# Fitting a nanobody to a greasy, charged surface

How can a binder cover hydrophobic side chains while accommodating the charged and polar groups beside them? That is the problem at this largely helical site on a toxin from an Acidobacteriota bacterium, where valine, leucine and tyrosine lie among glutamate, lysine and glutamine.

Target sequence: MNVKGKLLTFVEVPIFVKRIEELGGLDLLTAIEDELIENPERGALIKGTNGARKARIADPRKRGGKSGGLRYIYTYFVAYDRIYLLYLYGKGEQSELTATQKKQLGEVIKEAKEMLRNKHKIKGD

Starting nanobody: EVQLVESGGGLVQAGESLRLSCAASGSLIFFMNVGWYRQPPGKQREGVAAIGVFGGPKYAESVKGRFAISKANAKNTVYLQMNSLRPEDTAVYYCKVSTASTSYWGQGTQVTVSS

This is the structural model for those sequences.
């Protein structure tokens, strides 16, 4: 939806696509996208990751289990109106990220930003 | 710390197949660019196959259609399936994983293809 007069573009990395297919398919993806369209900053920032955010969403395979639901990791590039959907996992499937894993996630975000900058530069020519 | 252990190398006849494995620890390979490089005798190390965080597999022209790279994310392992091996594929094969700022290399595994 148009938050600041602009449309959000969603980019799903391959691991996220695989996890969506495993956990709830298009309905789950649509639910994630809808809540991020409503508020792109709804996820809590993960310290040490250069802008990754973590949010929760109900697990469509489970009845009434909001606290036992799924988690997704994403980043929001405000300057490009882009949301990168990076990972999706169930409660207990993934422990808290280690310092090394947070650094790796930050490097992924840095690489994504560089790709966007290069793509935007080509279009500006 | 990130550690990489390659295995699966050896001596084979031309036309045979090998599968190389690279087990990673201390990292989540689905957040990293991964690849295989090789160093033939007396030559510079060259890229063979790679998978980025954002894209699918890419291959050197000399191995397209014969080699296949894959990630087994649950096992935190990268594979290189090498089919229809030729003597010119003889090399030390290195696993590489990388981020925007840092690369990690395995120790290498020898592949020898007899003519």
């Amino acid at each position: 939806m148009n938050v600041k007069g602009k449309l959000l573009t969603f980019v799903e990395v391959p691991i996220f696509v695989k996890r969506i297919e495993e956990l709830g398919g298009l309905d789950l993806l649509t639910a994630i996208e809808d809540e991020l369209i409503e508020n792109p900053e709804r996820g809590a920032l993960i310290k040490g990751t250069n802008g990754a955010r973590k949010a929760r969403i109900a697990d469509p395979r489970k009845r009434g289990g909001k606290s036992g639901g799924l988690r997704y990791i994403y980043t929001y590039f405000v300057a490009y109106d882009r949301i990168y959907l990076l990972y999706l996992y169930g409660k207990g499937e993934q422990s808290e990220l280690t310092a090394t894993q947070k650094k790796q996630l930050g490097e992924v975000i840095k690489e994504a930003k560089e790709m966007l900058r290069n793509k935007h530069k080509i279009k500006g020519d | 710390e990130v550690q990489l252990v390659e295995s699966g190398g050896g001596l084979v006849q031309a036309g045979e197949s090998l599968r190389l494995s690279c087990a990673a620890s201390g990292s989540l390979i689905f957040f990293m660019n991964v690849g295989w490089y090789r160093q033939p005798p007396g030559k510079q190390r060259e890229g063979v196959a790679a998978i980025g965080v954002f894209g699918g597999p890419k291959y050197a022209e000399s191995v397209k259609g014969r080699f296949a790279i894959s990630k087994a994310n649950a096992k935190n392992t990268v594979y290189l399936q090498m089919n229809s091996l030729r003597p010119e594929d003889t090399a030390v094969y290195y696993c590489k994983v990388s981020t925007a700022s840092t690369s990690y290399w395995g120790q290498g595994t020898q592949v020898t293809v007899s003519s």

All structures and binding outcomes here come from computation, not experiment. Each round edits the best design so far, called the reference. Residues are numbered sequentially along each chain, not by an antibody scheme, and edits always belong to the binder.

## Round 1: F54M/T99R

Q: In CDR2, F54 rests against target V13, Y84, V108, E111, A112 and M115. In CDR3, T99 touches target E107. How does F54M/T99R affect the favourability of binding?

A: It is predicted to go down. No reliable complex emerges, so neither edit can be singled out.

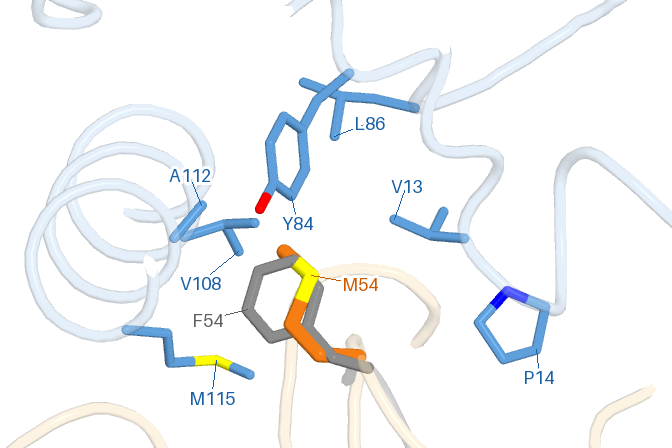
F54M near target V13, Y84 and M115, with the old side chain gray, the new orange and target residues blue. Dashes in these pictures mark polar contacts in a single prediction; the discussion ignores those that don't recur across predictions.

## Round 2: F54L

Q: F54L alone puts leucine on that same, mostly hydrophobic patch. Does binding improve over the reference?

A: Yes, predicted binding improves, and F54L is kept. Leucine retains the patch except target V13, while binder A100 gains target E107. A smaller, branched side chain may let the loops settle better.

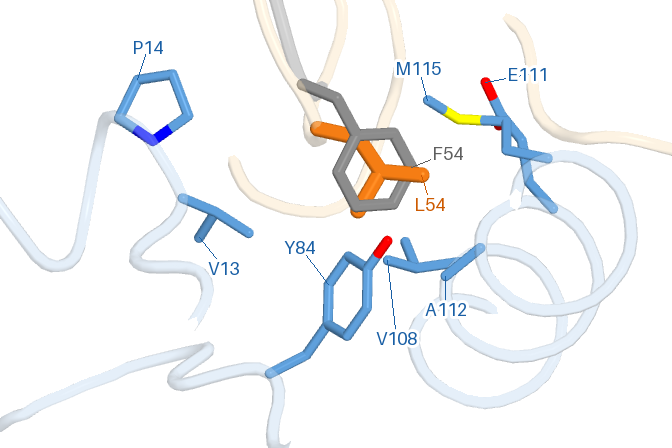
F54L beside target V13, Y84, V108 and M115.

## Round 3: F31V/L54I

Q: F31 in CDR1 contacts target Y87, Q104 and L105, and L54 covers the patch around target V108. Would F31V/L54I mature affinity?

A: No, modelled affinity erodes sharply, with no dependable pose. Losing the aromatic ring, moving the branch at 54 nearer the backbone, or both may spoil the fit.

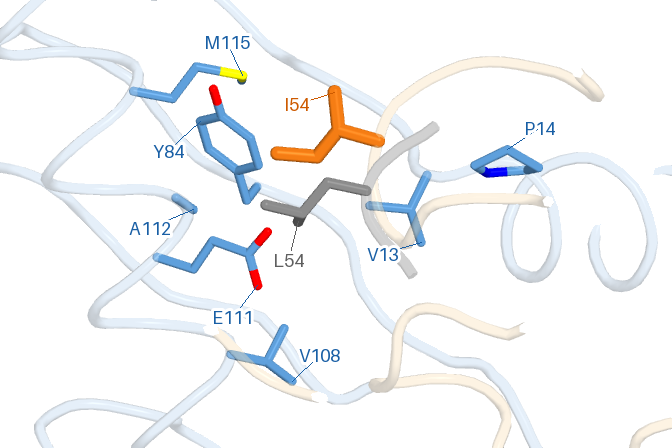
L54I beside target Y84, V108 and A112.

## Round 4: A100Y

Q: A100 in CDR3 touches only target E107. Is the A100Y variant predicted to bind more strongly?

A: Yes, it is, and it becomes the reference. Tyrosine spans target E107, K110, E111 and E114. Its ring probably lies on their carbon stems, leaving the charged tips in water.

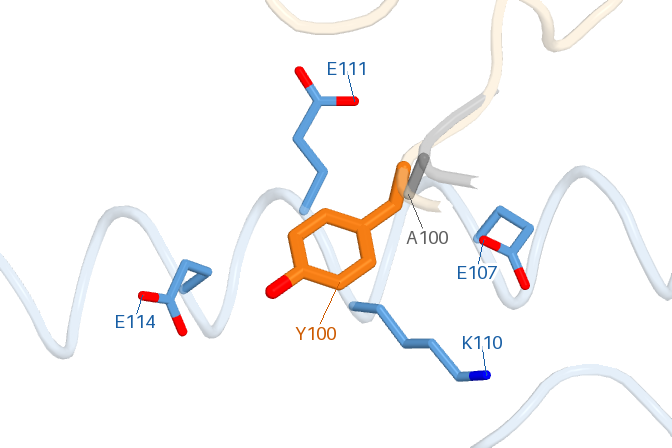
A100Y beside target E107, K110, E111 and E114.

## Round 5: Y100D

Q: Y100 lies along those four charged target residues. What does Y100D do to the favourability of binding?

A: It falls steeply in the prediction, and the binder finds no convincing placement. Aspartate offers little packing surface and is probably repelled by the glutamates.

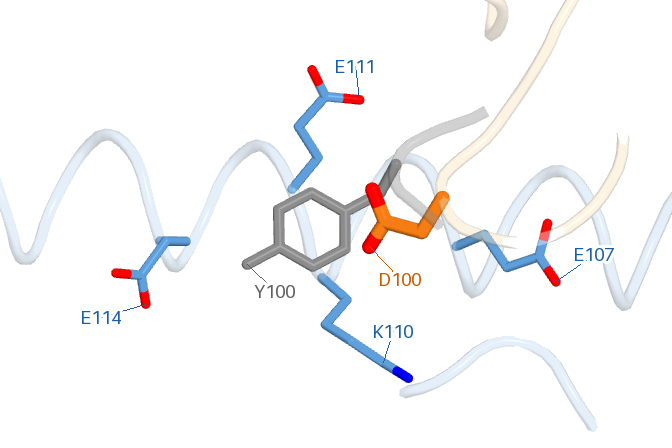
Y100D near target E107, E111 and E114.

## Round 6: T99I

Q: T99 leans on target E107. Does T99I, which replaces its hydroxyl with hydrocarbon, improve on the reference?

A: No, computed binding declines greatly. Isoleucine adds contacts with target V108 and E111, but binder S101 loses its hydrogen bonds to target E107. The extra bulk seems to displace a polar anchor.

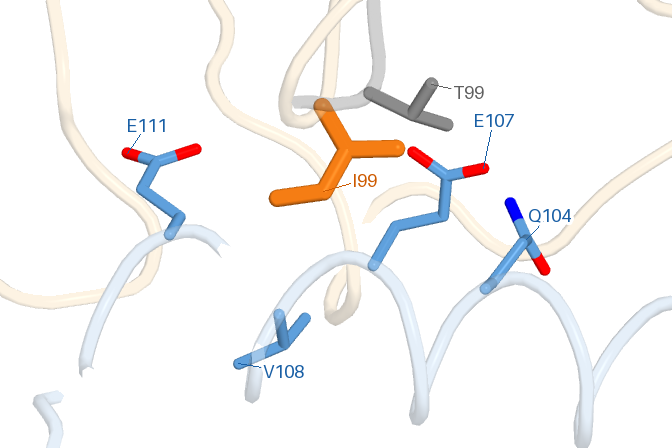
T99I near target E107, V108 and E111.

## Round 7: L54I/Y100K

Q: L54 meets target Y84, V108, E111 and A112, while Y100 covers the charged stretch. Is L54I/Y100K an affinity-maturing change?

A: No, expected affinity drops heavily, and no trustworthy pose remains. Isoleucine at 54 is again suspect, though lysine may also be unwelcome beside target K110.

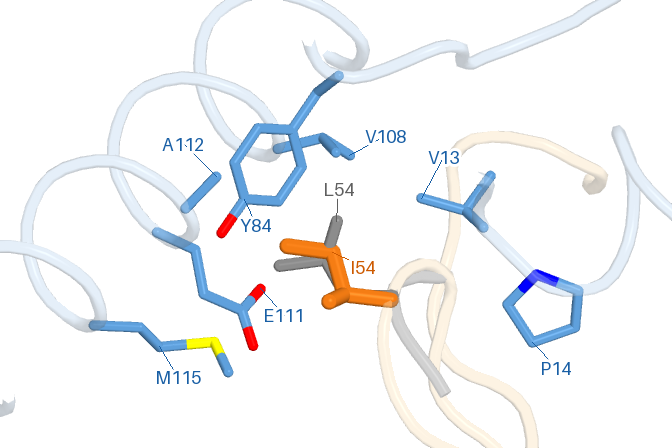
L54I among target Y84, V108, E111 and A112.

## Round 8: G56L

Q: G56 in CDR2 only grazes target P14. Should G56L bind more strongly?

A: No, it is predicted to bind far more weakly. There is no credible complex to explain why, but the loop may need glycine's small size or backbone freedom.

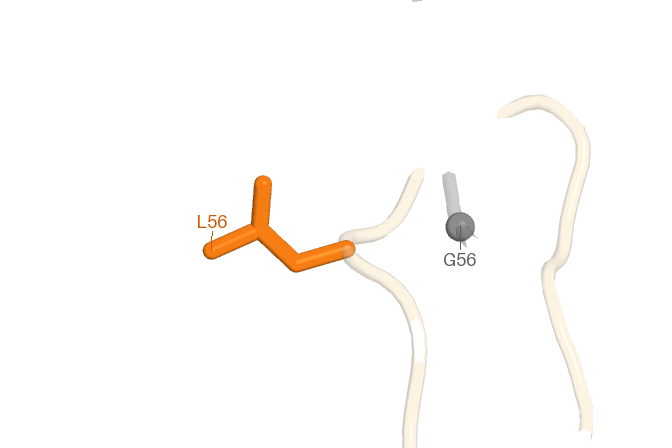
G56L, with no target residue near enough to draw.

## Round 9: L28F/F31L

Q: In CDR1, the L28 backbone hydrogen-bonds to target Q104, and F31 contacts target L97, Q101, Q104 and L105. How does binding respond to L28F/F31L?

A: Its computed favourability goes far down. F28 touches target Q101 but lacks the hydrogen bond, and L31 no longer reaches target L97. Either loss could matter.

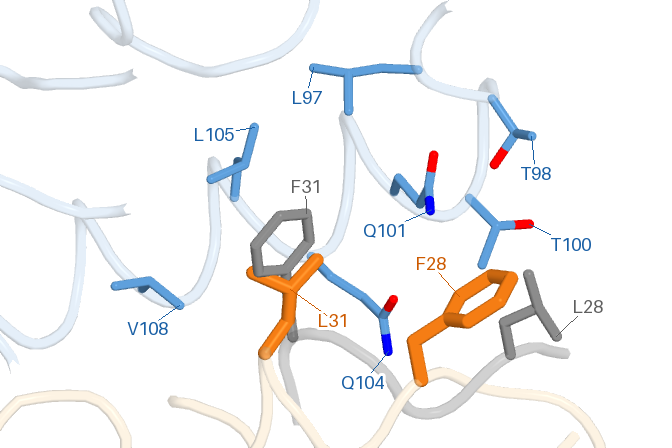
L28F/F31L near target L97, Q101, Q104 and L105.

## Round 10: Y100I

Q: Y100 stretches from target E107 to E114. Compared with the reference, does Y100I bind better?

A: No, predicted binding is on a par, so tyrosine stays. Isoleucine keeps target E107, K110 and E111 but misses E114, suggesting that uncharged bulk matters more than aromaticity.

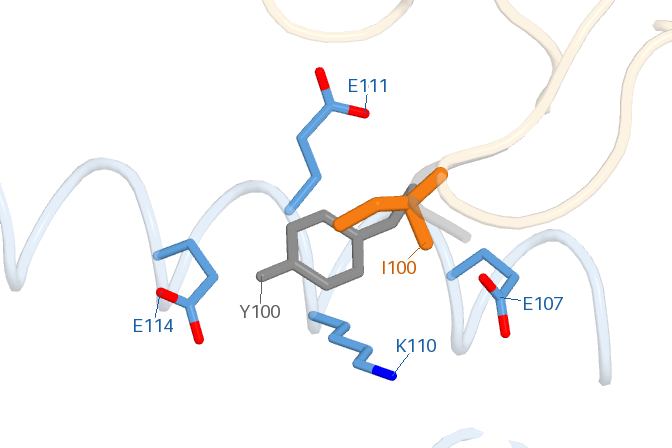
Y100I beside target E107, K110, E111 and E114.

## Round 11: L28D/G55S

Q: L28 holds target Q104 through its backbone, and G55 in CDR2 brushes target P14. Would L28D/G55S mature affinity?

A: Yes, modelled affinity matures, and both edits carry forward. Their contacts are unchanged and do not explain the gain. Aspartate may simply suit these polar surroundings better.

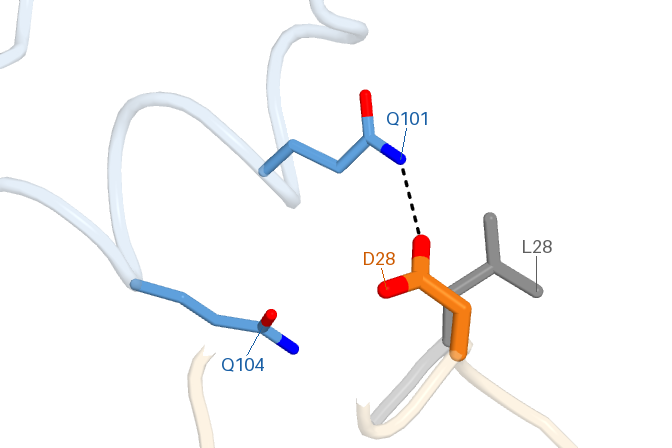
L28D near target Q101 and Q104.

## Round 12: L54F/S55T

Q: L54 sits on target Y84, V108, E111 and A112, and S55 skims target P14. Is L54F/S55T predicted to bind more strongly?

A: No, it appears much weaker in the model. F54 adds target V13 and M115, while T55 still skims P14. As round 2 suggests, the ring may touch more yet fit less well, though threonine could contribute.

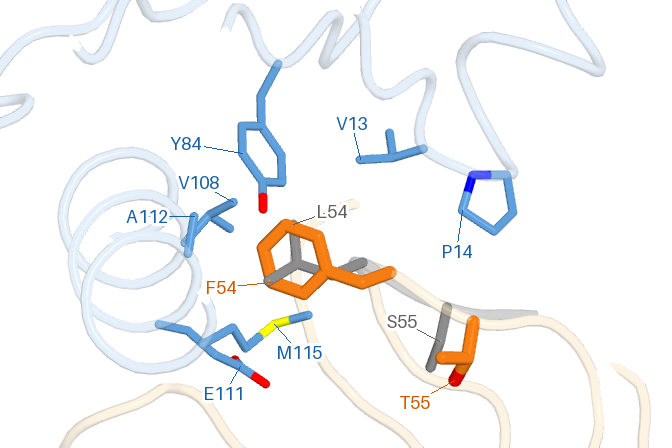
L54F/S55T near target V13, P14, Y84 and M115.

## Round 13: I29M/P57I

Q: Neither I29 in CDR1 nor P57 in CDR2 makes lasting contact with the target. How does I29M/P57I affect the favourability of binding?

A: It is predicted to go up, and both edits join the reference. M29 only brushes target Q104 and I57 stays clear, but binder D28 and F30 gain hydrogen bonds to Q104, and F30 meets target Q101. One or both edits may act by reshaping the loops.

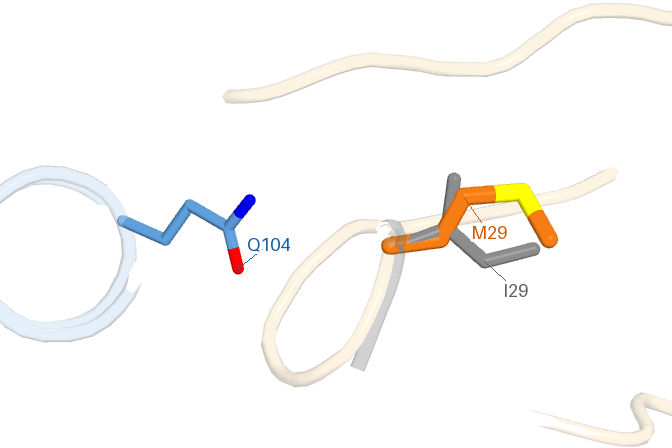
I29M near target Q104.

## Round 14: L54G/T99P

Q: L54 covers the hydrophobic patch, and T99 adjoins target E107. Does L54G/T99P improve binding?

A: No, computed binding declines severely, leaving the pose uncertain. Glycine presumably leaves the patch bare, and proline may distort CDR3.

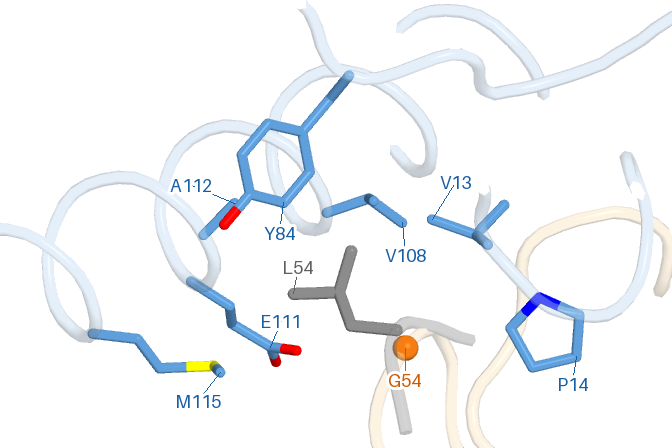
L54G near target Y84, V108 and M115.

## Round 15: M29I/Y100R

Q: M29 lightly touches target Q104, and Y100 covers target E107, K110, E111 and E114. Would M29I/Y100R count as affinity maturation?

A: No, predicted affinity erodes. Arginine keeps those contacts and forms a salt bridge with target E114, but lies near the like charge of K110. Binder S27, D28 and F30 also lose hydrogen bonds to target Q104. These costs may outweigh the bridge.

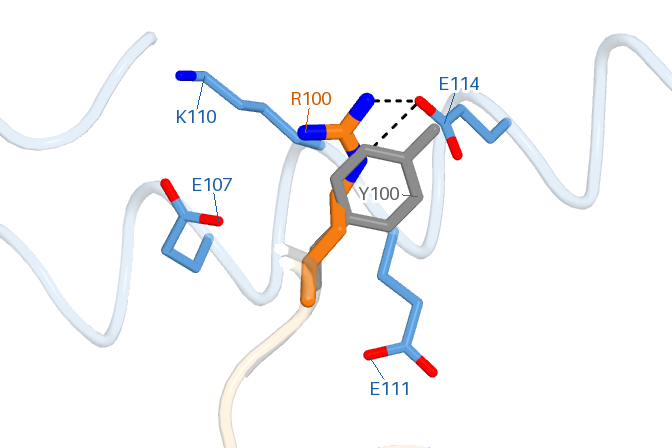
Y100R near target K110 and E114.

## Round 16: L54F/Y100L

Q: L54 occupies the hydrophobic patch and Y100 the charged stretch, both touching target E111. Is L54F/Y100L expected to bind more strongly?

A: No, much weaker binding is expected. F54 adds target V13, but L100 keeps only target K110 and E111. Binder D28 gains target Q101, while S27 and D28 lose hydrogen bonds to target Q104, and binder N33 loses its bond to E111. The whole interface may shift.

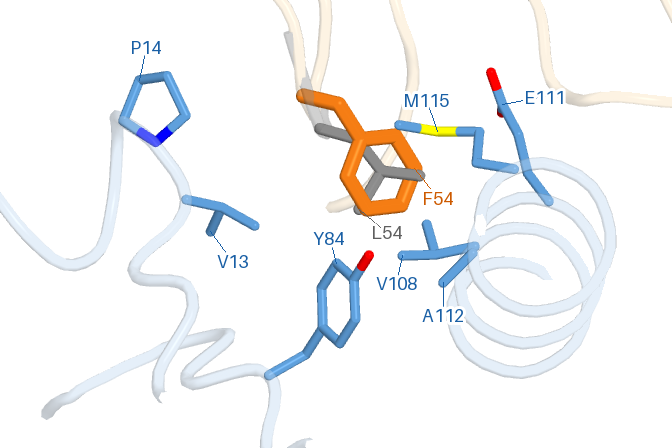
L54F near target V13, V108 and E111.

## Round 17: S27T/L54Q

Q: S27 in CDR1 hydrogen-bonds to target Q104, and L54 contacts target Y84, V108, E111, A112 and M115. Does S27T/L54Q make binding more or less favourable?

A: Far less, by prediction. T27 keeps its bond, though binder F30 loses its own to target Q104. Q54 bonds to the backbone of target V108 but packs against only V108 and A112, probably a poor trade for hydrophobic coverage.

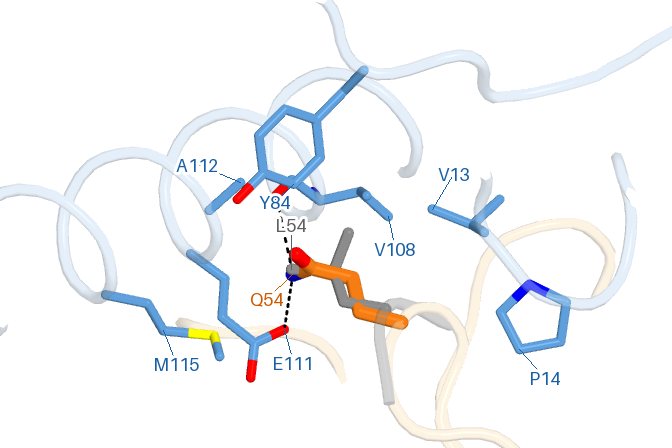
L54Q near target V108 and A112.

## Round 18: L54F/T99S

Q: With L54 on the patch around target V108 and T99 against target E107, does L54F/T99S improve on the reference?

A: No, modelled binding declines. S99 still touches target E107 and F54 adds target V13, but binder S27 loses its bond to target Q104. Given round 2, phenylalanine is a plausible cause, although serine is not tested alone.

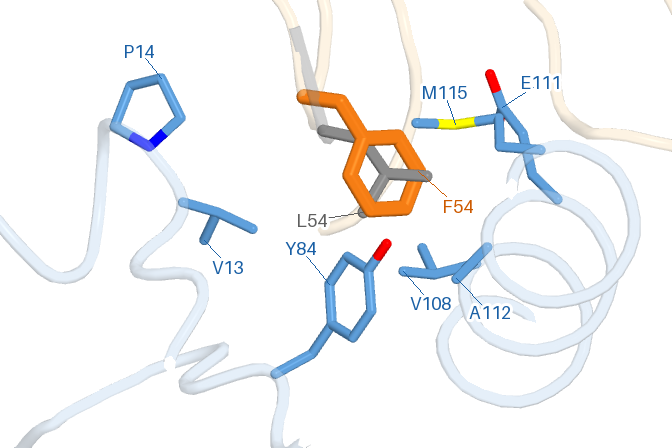
L54F beside target V13, Y84 and M115.

## What this target wants

The best design is the reference from round 13. It carries L28D/I29M/F54L/G55S/P57I/A100Y and is predicted to bind far better than the start, with a confidently modelled interface.

Final nanobody: EVQLVESGGGLVQAGESLRLSCAASGSDMFFMNVGWYRQPPGKQREGVAAIGVLSGIKYAESVKGRFAISKANAKNTVYLQMNSLRPEDTAVYYCKVSTYSTSYWGQGTQVTVSS

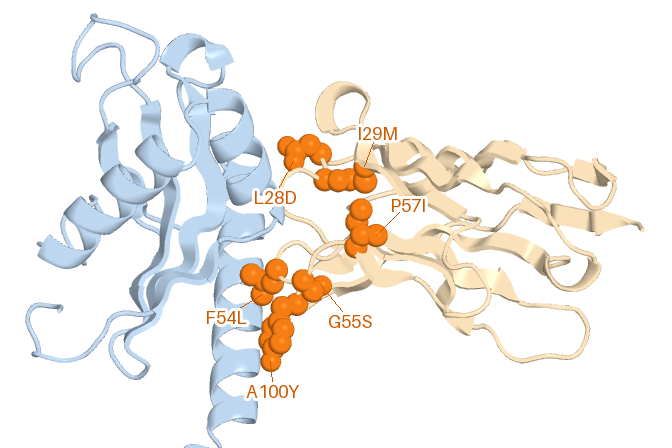
The final complex, with the target pale blue, the binder pale orange and side chains changed from the start as orange spheres.

The predictions favour leucine at binder position 54, on the patch formed by target Y84, V108, A112 and M115. At 100 they favour a bulky, uncharged side chain, tyrosine or isoleucine, along the charged helix face. The best design also keeps F31 against target Y87, L97 and L105, threonine at 99 and glycine at 56.

Around this packing, they favour hydrogen bonds from CDR1 to target Q104, from binder N33 to target E111, and from binder S101 to target E107. They disfavour aspartate at 100, isoleucine at 99, leucine at 56 and phenylalanine at 54. Positive charge at 100, smaller residues at 31 and other replacements at 54 also fare poorly, though only tested alongside other edits. Added contact is best avoided when it costs these hydrogen bonds.